The binder covered a helical surface of the bacterial protein YtxJ (bacillithiol system redox-active protein), a patch rich in charged side chains, with an isoleucine and a tyrosine offering nonpolar footholds.

Target sequence: MGLKKILFGNTNEKPSKFNWKELETIEQLDTIEKESYSKPVLIFKHSTRCGISRSVLKAFEKQFKDLHADFYYLDLLNHRDISNEIASRYNVVHQSPQLLILKDGKVVKHDSHYNLLELKAAIE

Starting nanobody (VHH): QVQLVESGGGLVRTGGSLRLSCAASGSGFDFGTFKWYRQAPGLQREWIATIFRDGDVVYASSVEGRFTGSRENEETVYLYLNNLEPEDTAVYYCEVRLFRGGARYWGQGTQVTVSS

This is the structural model for those sequences.
């Protein structure tokens, strides 16, 4: 399943031009943690079955598009195991949708639903 | 059951060097990321370095250029301490995080004392 289908499901919605990287393996969590020492890494957990998640995703892409960061998309329908691993590694209770901001190997901020849009100000 | 043992500490003069070792053991465990910390008397524990499964190392700015981390295998890492100063005196701790499930284990620490 490609990133376009993950973000938009099987509907006719146009693909986003936002610079997403797919988070598809637990091994990538080490890569993400390393990247966070050089610049912020944002993980967006999304469920295509959740209307709030889809609405929040659209707002996120509009508001965060110019931010200097690495952006990872996690498809919760297919990768709940990775979401559980993130929760275990960083002691952050799973939510959907959820945004996590990593800096220097740690989750420095996280929030869920519409409140996650407030986190842009926490990124430098 | 996971056991984590640091070794290699001791007394050394200013400008000297030491090699610390950290060995993890436990049947059936898949060891992930190792971290080195230190704690001087009366201070909070300070992160020093992270050693990933692929052997890549990230350092705290306070030790970059003087300390070198390395990974011998999935169970054993080293920390080479060079150009030691009295301010480096601390108990040095190793932490391992399992590759899956997030469980973390600490060793009991090894004392490094740097004399003038």
């Amino acid at each position: 399943m490609g990133l376009k289908k993950i973000l938009f499901g099987n509907t006719n919605e146009k693909p986003s031009k936002f610079n997403w990287k797919e988070l598809e393996t637990i091994e990538q969590l080490d890569t993400i943690e390393k990247e966070s020492y050089s610049k912020p890494v944002l993980i967006f957990k999304h469920s295509t079955r959740c209307g709030i998640s889809r609405s929040v995703l659209k707002a996120f892409e509009k508001q965060f598009k110019d931010l200097h960061a690495d952006f990872y998309y996690l498809d919760l329908l297919n990768h709940r195991d990775i979401s559980n691993e993130i929760a275990s590694r960083y002691n952050v209770v799973h939510q959907s949708p959820q945004l996590l901001i990593l800096k220097d190997g740690k989750v420095v901020k996280h929030d869920s639903h519409y409140n996650l849009l407030e986190l842009k100000a926490a990124i430098e | 059951q996971v056991q984590l043992v640091e070794s290699g500490g001791g007394l050394v003069r200013t400008g000297g060097s030491l090699r610390l070792s950290c060995a993890a053991s436990g049947s059936g465990f898949d060891f992930g990321t190792f971290k080195w910390y230190r704690q001087a008397p009366g201070l909070q524990r300070e992160w020093i370095a992270t050693i990933f499964r692929d052997g890549d190392v990230v350092y705290a700015s306070s030790v970059e250029g003087r300390f070198t981390g390395s990974r011998e295998n999935e169970e054993t890492v080293y920390l080479y301490l060079n150009n030691l100063e009295p301010e480096d005196t601390a108990v040095y701790y190793c932490e391992v995080r399992l590759f899956r499930g997030g469980a973390r284990y600490w060793g009991q620490g090894t004392q490094v004392t740097v004399s003038s």

All structures were predicted, and every effect on binding was estimated from those models rather than measured. Numbering is sequential along each chain and follows no antibody scheme.

At the start, the nanobody's CDR2 lay against the target's Asp30, Glu33, Lys34 and Tyr37, with framework Trp47 also resting on Tyr37. CDR3 reached the target's Ile26, Glu27, Asp30, Glu33, Glu85 and Arg89. Each variant carried one binder mutation on the baseline, the best design up to that point.

## Glycine 102 to arginine

In CDR3, glycine 102, which only grazed the target's Glu85, Ser88 and Arg89, became arginine. The mutation was predicted to impair binding and was dropped. The arginine packed against Ser88, but the binder's Arg97 lost its salt bridge to target Glu33, suggesting that a side chain here disturbed the loop.

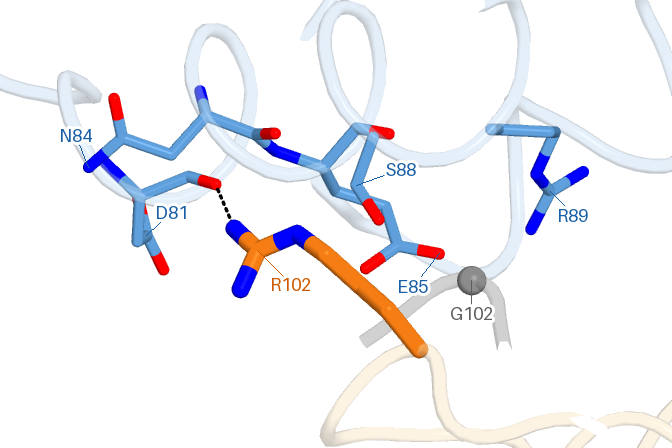
Glycine 102 to arginine, with the old residue gray, the new one orange, and target residues including Glu85, Ser88 and Arg89 blue. The close-ups each come from a single predicted structure, whose polar contacts are dashed; the description keeps to bonds found in a majority of the models.

## Valine 58 to leucine

Valine 58 in CDR2, which rested on the target's Tyr37, was lengthened to leucine. This variant was expected to be a much weaker binder. It could not be placed confidently on the target, so a poorer fit against Tyr37 was only a guess.

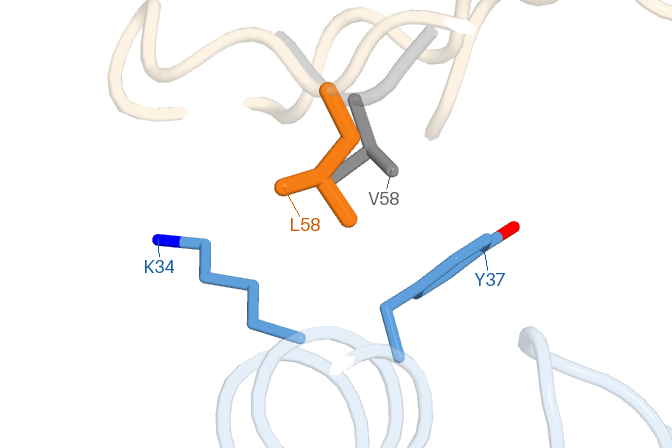
Valine 58 to leucine, beside target Lys34 and Tyr37.

## Aspartate 54 to asparagine

Aspartate 54 in CDR2, salt-bridged to the target's Lys34, was changed to asparagine. Binding was predicted to be severely impaired, and no reliable pose emerged. Asparagine is nearly the same size but neutral, so the lost charge was the likely cause.

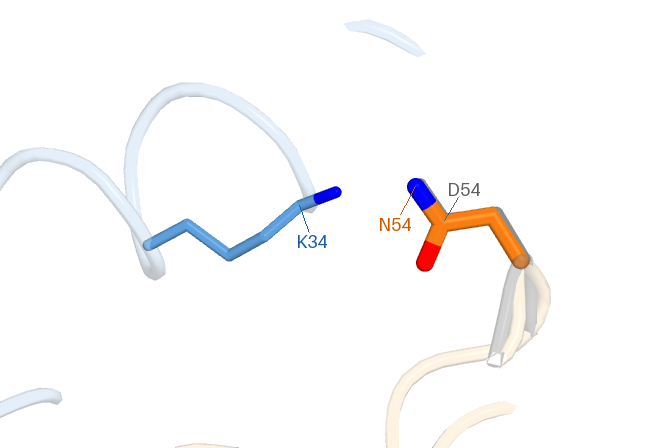
Aspartate 54 to asparagine, overlaid on the earlier design's pose beside target Lys34.

## Phenylalanine 34 to methionine

The binder's phenylalanine 34, a CDR1 residue with no consistent target contact, became methionine. Predicted binding was essentially unchanged, and the baseline stood. Methionine made no consistent contact either, and although the binder's Arg97 lost its salt bridge to target Asp30, this had no evident cost.

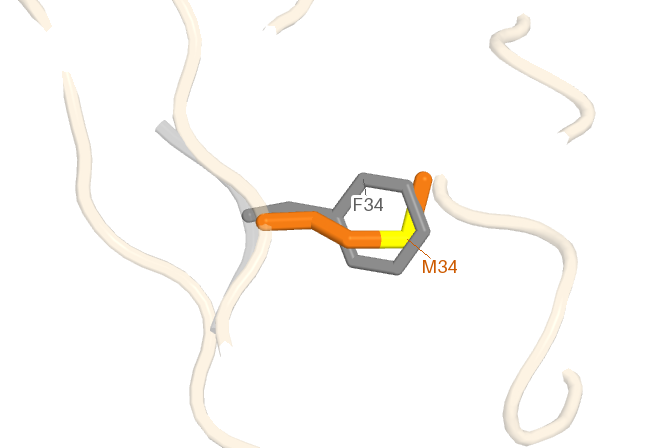
Phenylalanine 34 to methionine, with no target residue near enough to show.

## Arginine 97 to phenylalanine

Arginine 97 in CDR3 formed salt bridges with the target's Asp30 and Glu33 while lying against the like-charged Arg89. With phenylalanine in its place, the nanobody was predicted to bind more weakly. The ring still touched Arg89 and binder Thr33 gained a hydrogen bond to Asp30, but the salt bridges were gone, as was binder Gly101's backbone hydrogen bond to target Glu85. Pairing with the acidic patch probably outweighed any repulsion from Arg89.

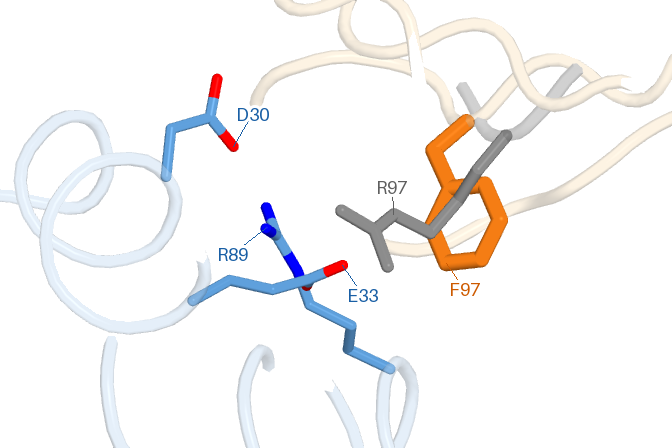
Arginine 97 to phenylalanine, with target Asp30, Glu33 and Arg89.

## Arginine 100 to lysine

Arginine 100 in CDR3, in marginal contact with the target's Ile26 and Glu85, was exchanged for lysine. This mutation was predicted to improve binding and entered the baseline. Lysine packed against Ile26, perhaps because its slimmer tip let the aliphatic stem approach the isoleucine while keeping the positive charge.

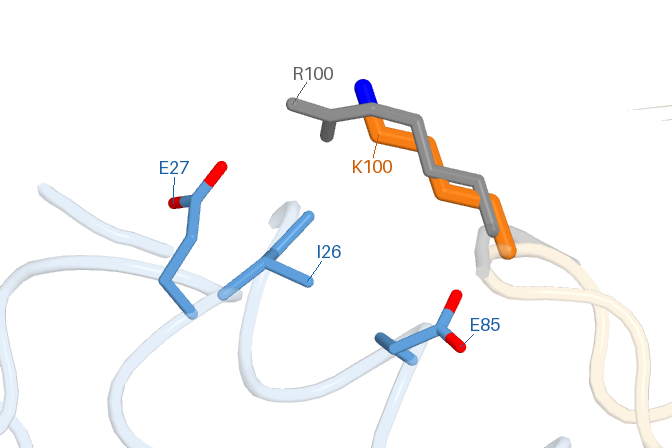
Arginine 100 to lysine, near target Ile26, Glu27 and Glu85.

## Glycine 102 to glutamine

On the Lys100 baseline, glutamine replaced glycine 102, which skimmed the target's Glu85, Ser88 and Arg89. The variant was predicted to bind far more weakly and gave no trustworthy pose. As with arginine, the loop may have needed glycine's small size or backbone freedom.

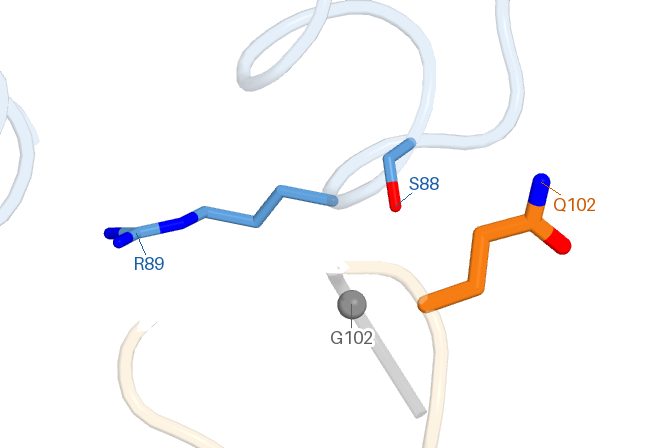
Glycine 102 to glutamine, beside target Ser88 and Arg89.

## Aspartate 56 to tyrosine

Aspartate 56 in CDR2, which both packed against the target's Lys34 and formed a salt bridge with it, became tyrosine. The result was expected to be a stronger binder, and Tyr56 was carried forward with Lys100. Tyrosine gave up the salt bridge but kept the packing. Its ring plausibly offered the lysine's methylene groups a broader surface, while binder Asp54 still supplied a countercharge.

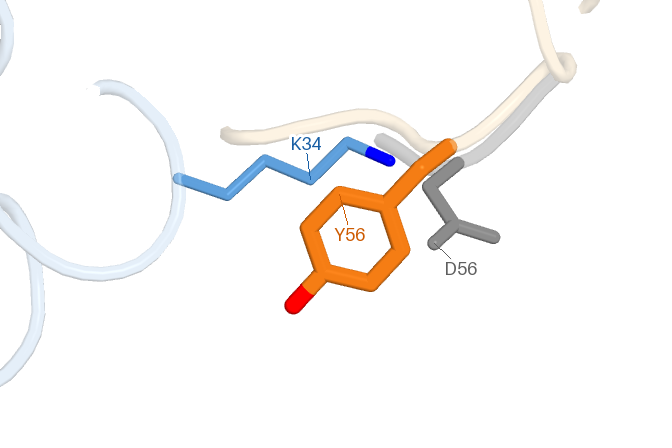
Aspartate 56 to tyrosine, with target Lys34.

## Arginine 53 to tyrosine

Arginine 53 in CDR2, only lightly touching the target's Asp30, was mutated to tyrosine. This was predicted to impair binding greatly, and the pose became uncertain. So faint a contact did not explain the loss, though longer-range attraction to the acidic helix may have mattered.

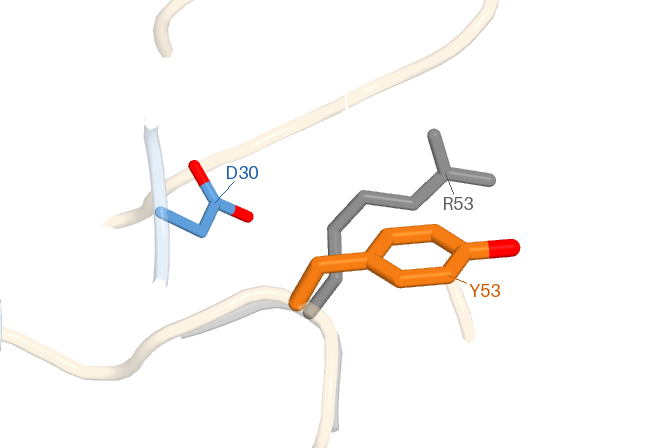
Arginine 53 to tyrosine, superimposed on the earlier design's pose near target Asp30.

## Valine 58 to phenylalanine

Phenylalanine was put in place of valine 58, which sat against the target's Tyr37. The nanobody was predicted to bind much more weakly. The ring touched both Tyr37 and target Lys34, binder Thr50 gained a hydrogen bond to Tyr37, and binder Arg97 gained a salt bridge to target Glu33 that this baseline lacked. However, binder Tyr56 lost its packing on Lys34, so the added bulk may have disrupted a better arrangement.

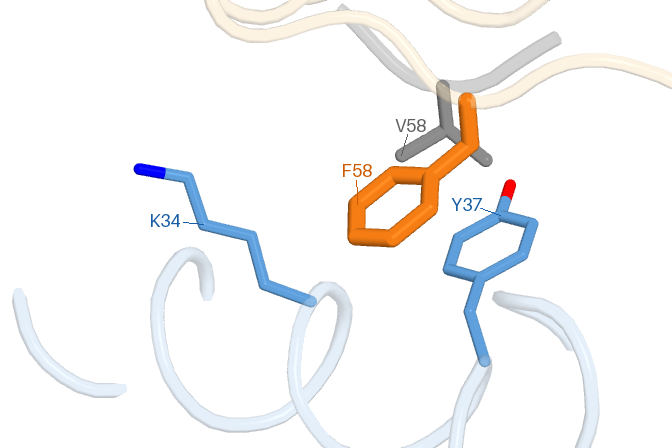
Valine 58 to phenylalanine, beside target Lys34 and Tyr37.

## Glycine 102 to leucine

Glycine 102, still just brushing the target's Glu85, Ser88 and Arg89, became leucine. A much weaker binder was expected, and the complex could not be modelled with confidence. Charged, polar and nonpolar replacements had now all fared poorly, pointing to a need for glycine itself.

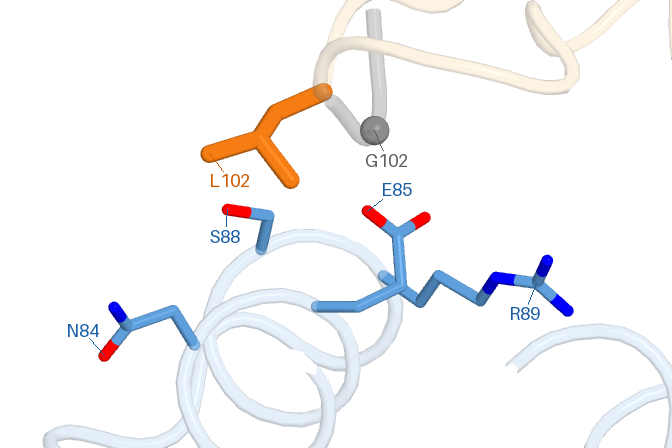
Glycine 102 to leucine, overlaid on the earlier design's pose with target Asn84, Glu85, Ser88 and Arg89.

## Arginine 97 to tyrosine

In this baseline, arginine 97 paired with the target's Asp30 and lay against its Arg89. Changing it to tyrosine was predicted to impair binding. Tyrosine packed against Arg89 and target Glu85 and hydrogen-bonded to the latter, but the salt bridge vanished and binder Phe99 lost its backbone hydrogen bond to Arg89. Again, a neutral ring seemed a poor substitute for the positive charge.

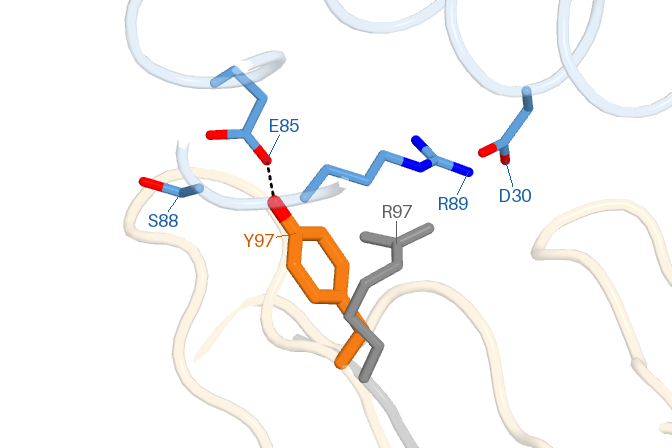
Arginine 97 to tyrosine, among target Asp30, Glu85, Ser88 and Arg89.

## Phenylalanine 99 to methionine

Phenylalanine 99 in CDR3 covered the target's Ile26 and Glu27, and its backbone hydrogen-bonded to target Arg89. The methionine variant was predicted to bind far more weakly. Those interactions gave way to glancing contacts with target Glu85 and Arg89, suggesting that a flexible chain could not replace the ring's flat face.

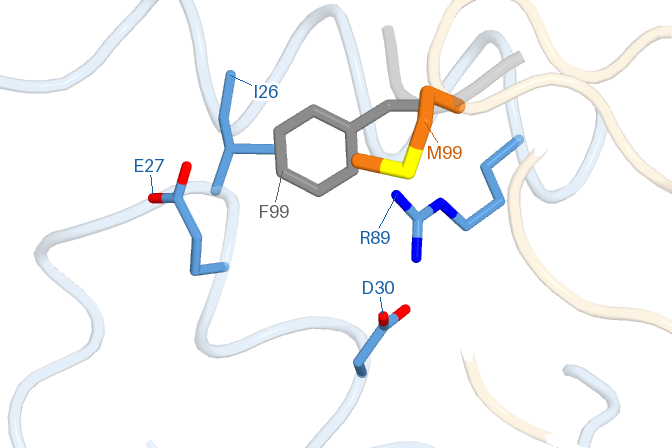
Phenylalanine 99 to methionine, with target Ile26, Glu27, Asp30 and Arg89.

## Phenylalanine 99 to histidine

The same phenylalanine, lying over the target's Ile26 and Glu27, was next changed to histidine. This variant was expected to be a weaker binder. The backbone hydrogen bond to target Arg89 survived and binder Arg97 gained a salt bridge to target Glu33, but the packing was lost. The imidazole was probably too small and polar for this surface.

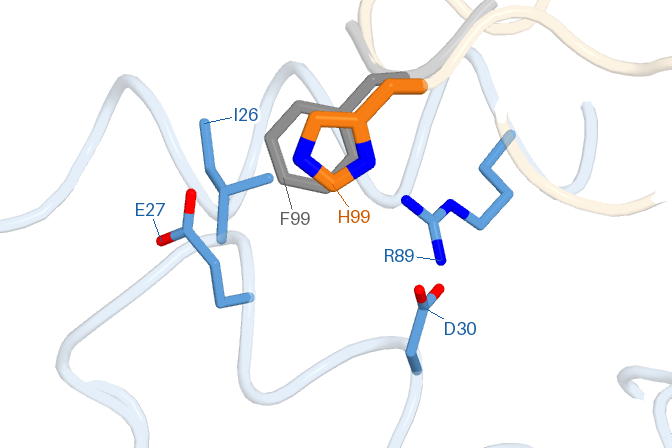
Phenylalanine 99 to histidine, near target Ile26, Glu27, Asp30 and Arg89.

## Phenylalanine 99 to tryptophan

Tryptophan then replaced phenylalanine 99 at its contact with the target's Ile26 and Glu27. The variant was predicted to bind more tightly, and Trp99 joined Tyr56 and Lys100 in the baseline. It kept both contacts and the backbone hydrogen bond to target Arg89, and extended onto target Asp30. Binder Lys100 no longer packed against Ile26, but the broader ring apparently more than compensated.

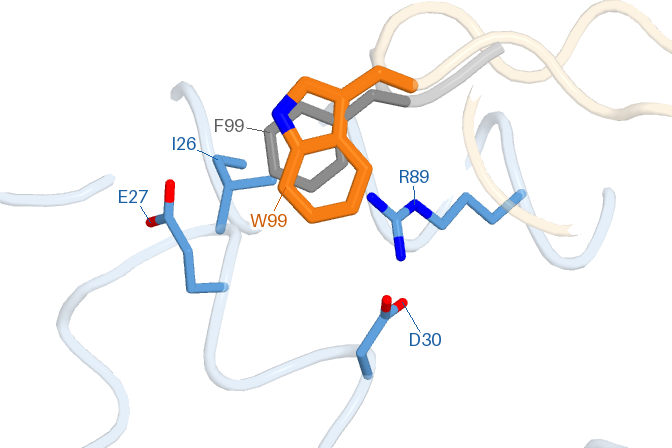
Phenylalanine 99 to tryptophan, beside target Ile26, Glu27, Asp30 and Arg89.

## Valine 58 to leucine, with Trp99

Valine 58, still against the target's Tyr37, was changed to leucine on the updated baseline. The mutation was predicted to impair binding. Leucine also packed against Tyr37, so the contacts did not explain the loss; the compact, beta-branched valine may simply have fitted better.

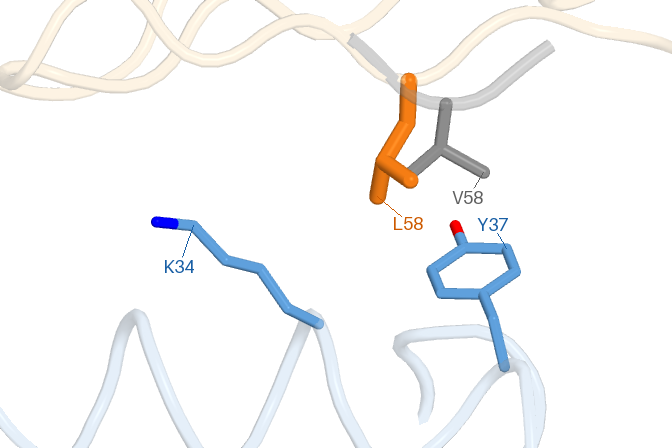
Valine 58 to leucine, with target Lys34 and Tyr37.

## Glycine 102 to leucine, with Trp99

Leucine was also retried at glycine 102, on the fringe of the target's Glu85, Ser88 and Arg89. The nanobody was predicted to bind much more weakly. Leucine packed against Ser88 and binder Arg97 gained a salt bridge to Glu85, but binder Trp99 lost its backbone hydrogen bond to Arg89. A side chain here again appeared to shift CDR3.

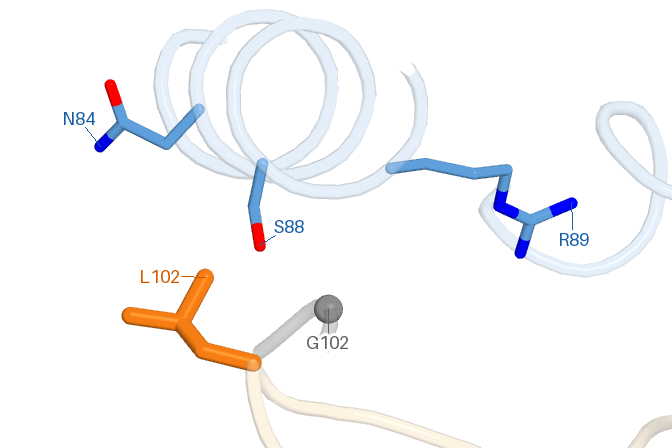
Glycine 102 to leucine, beside target Asn84, Ser88 and Arg89.

## What the target wanted

The best design combined aspartate 56 to tyrosine, phenylalanine 99 to tryptophan and arginine 100 to lysine. It was expected to be a much stronger binder than the starting nanobody, and its interface was modelled with confidence.

Final sequence: QVQLVESGGGLVRTGGSLRLSCAASGSGFDFGTFKWYRQAPGLQREWIATIFRDGYVVYASSVEGRFTGSRENEETVYLYLNNLEPEDTAVYYCEVRLWKGGARYWGQGTQVTVSS

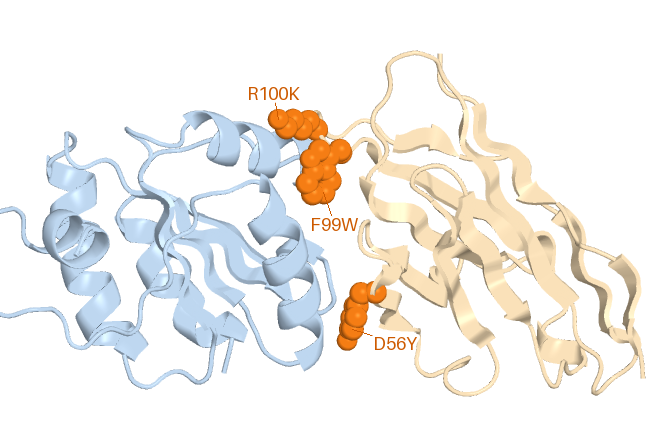
The final complex, with the target pale blue, the binder pale orange and the mutated side chains as orange spheres.

In CDR3, the predictions favored a large aromatic ring at position 99, spread over the target's Ile26, Glu27 and Asp30, along with arginine at 97 to pair with Asp30. Lysine was preferred to arginine at 100, though that comparison preceded Trp99. Glycine was favored at 102, probably preserving a loop shape that let binder residues 99, 101 and 104 hydrogen-bond to the target's Glu85 and Arg89.

Around CDR2, they favored surrounding the target's Lys34 with a negative charge at 54 and a tyrosine at 56, while keeping arginine at 53 and a compact valine at 58 against target Tyr37. The binder's Trp47 and Phe52 also packed against this helix but were never varied. The models argued against neutralizing 53, 54 or 97, enlarging 58, shrinking the ring at 99, or adding a side chain at 102, even when doing so brought new contacts.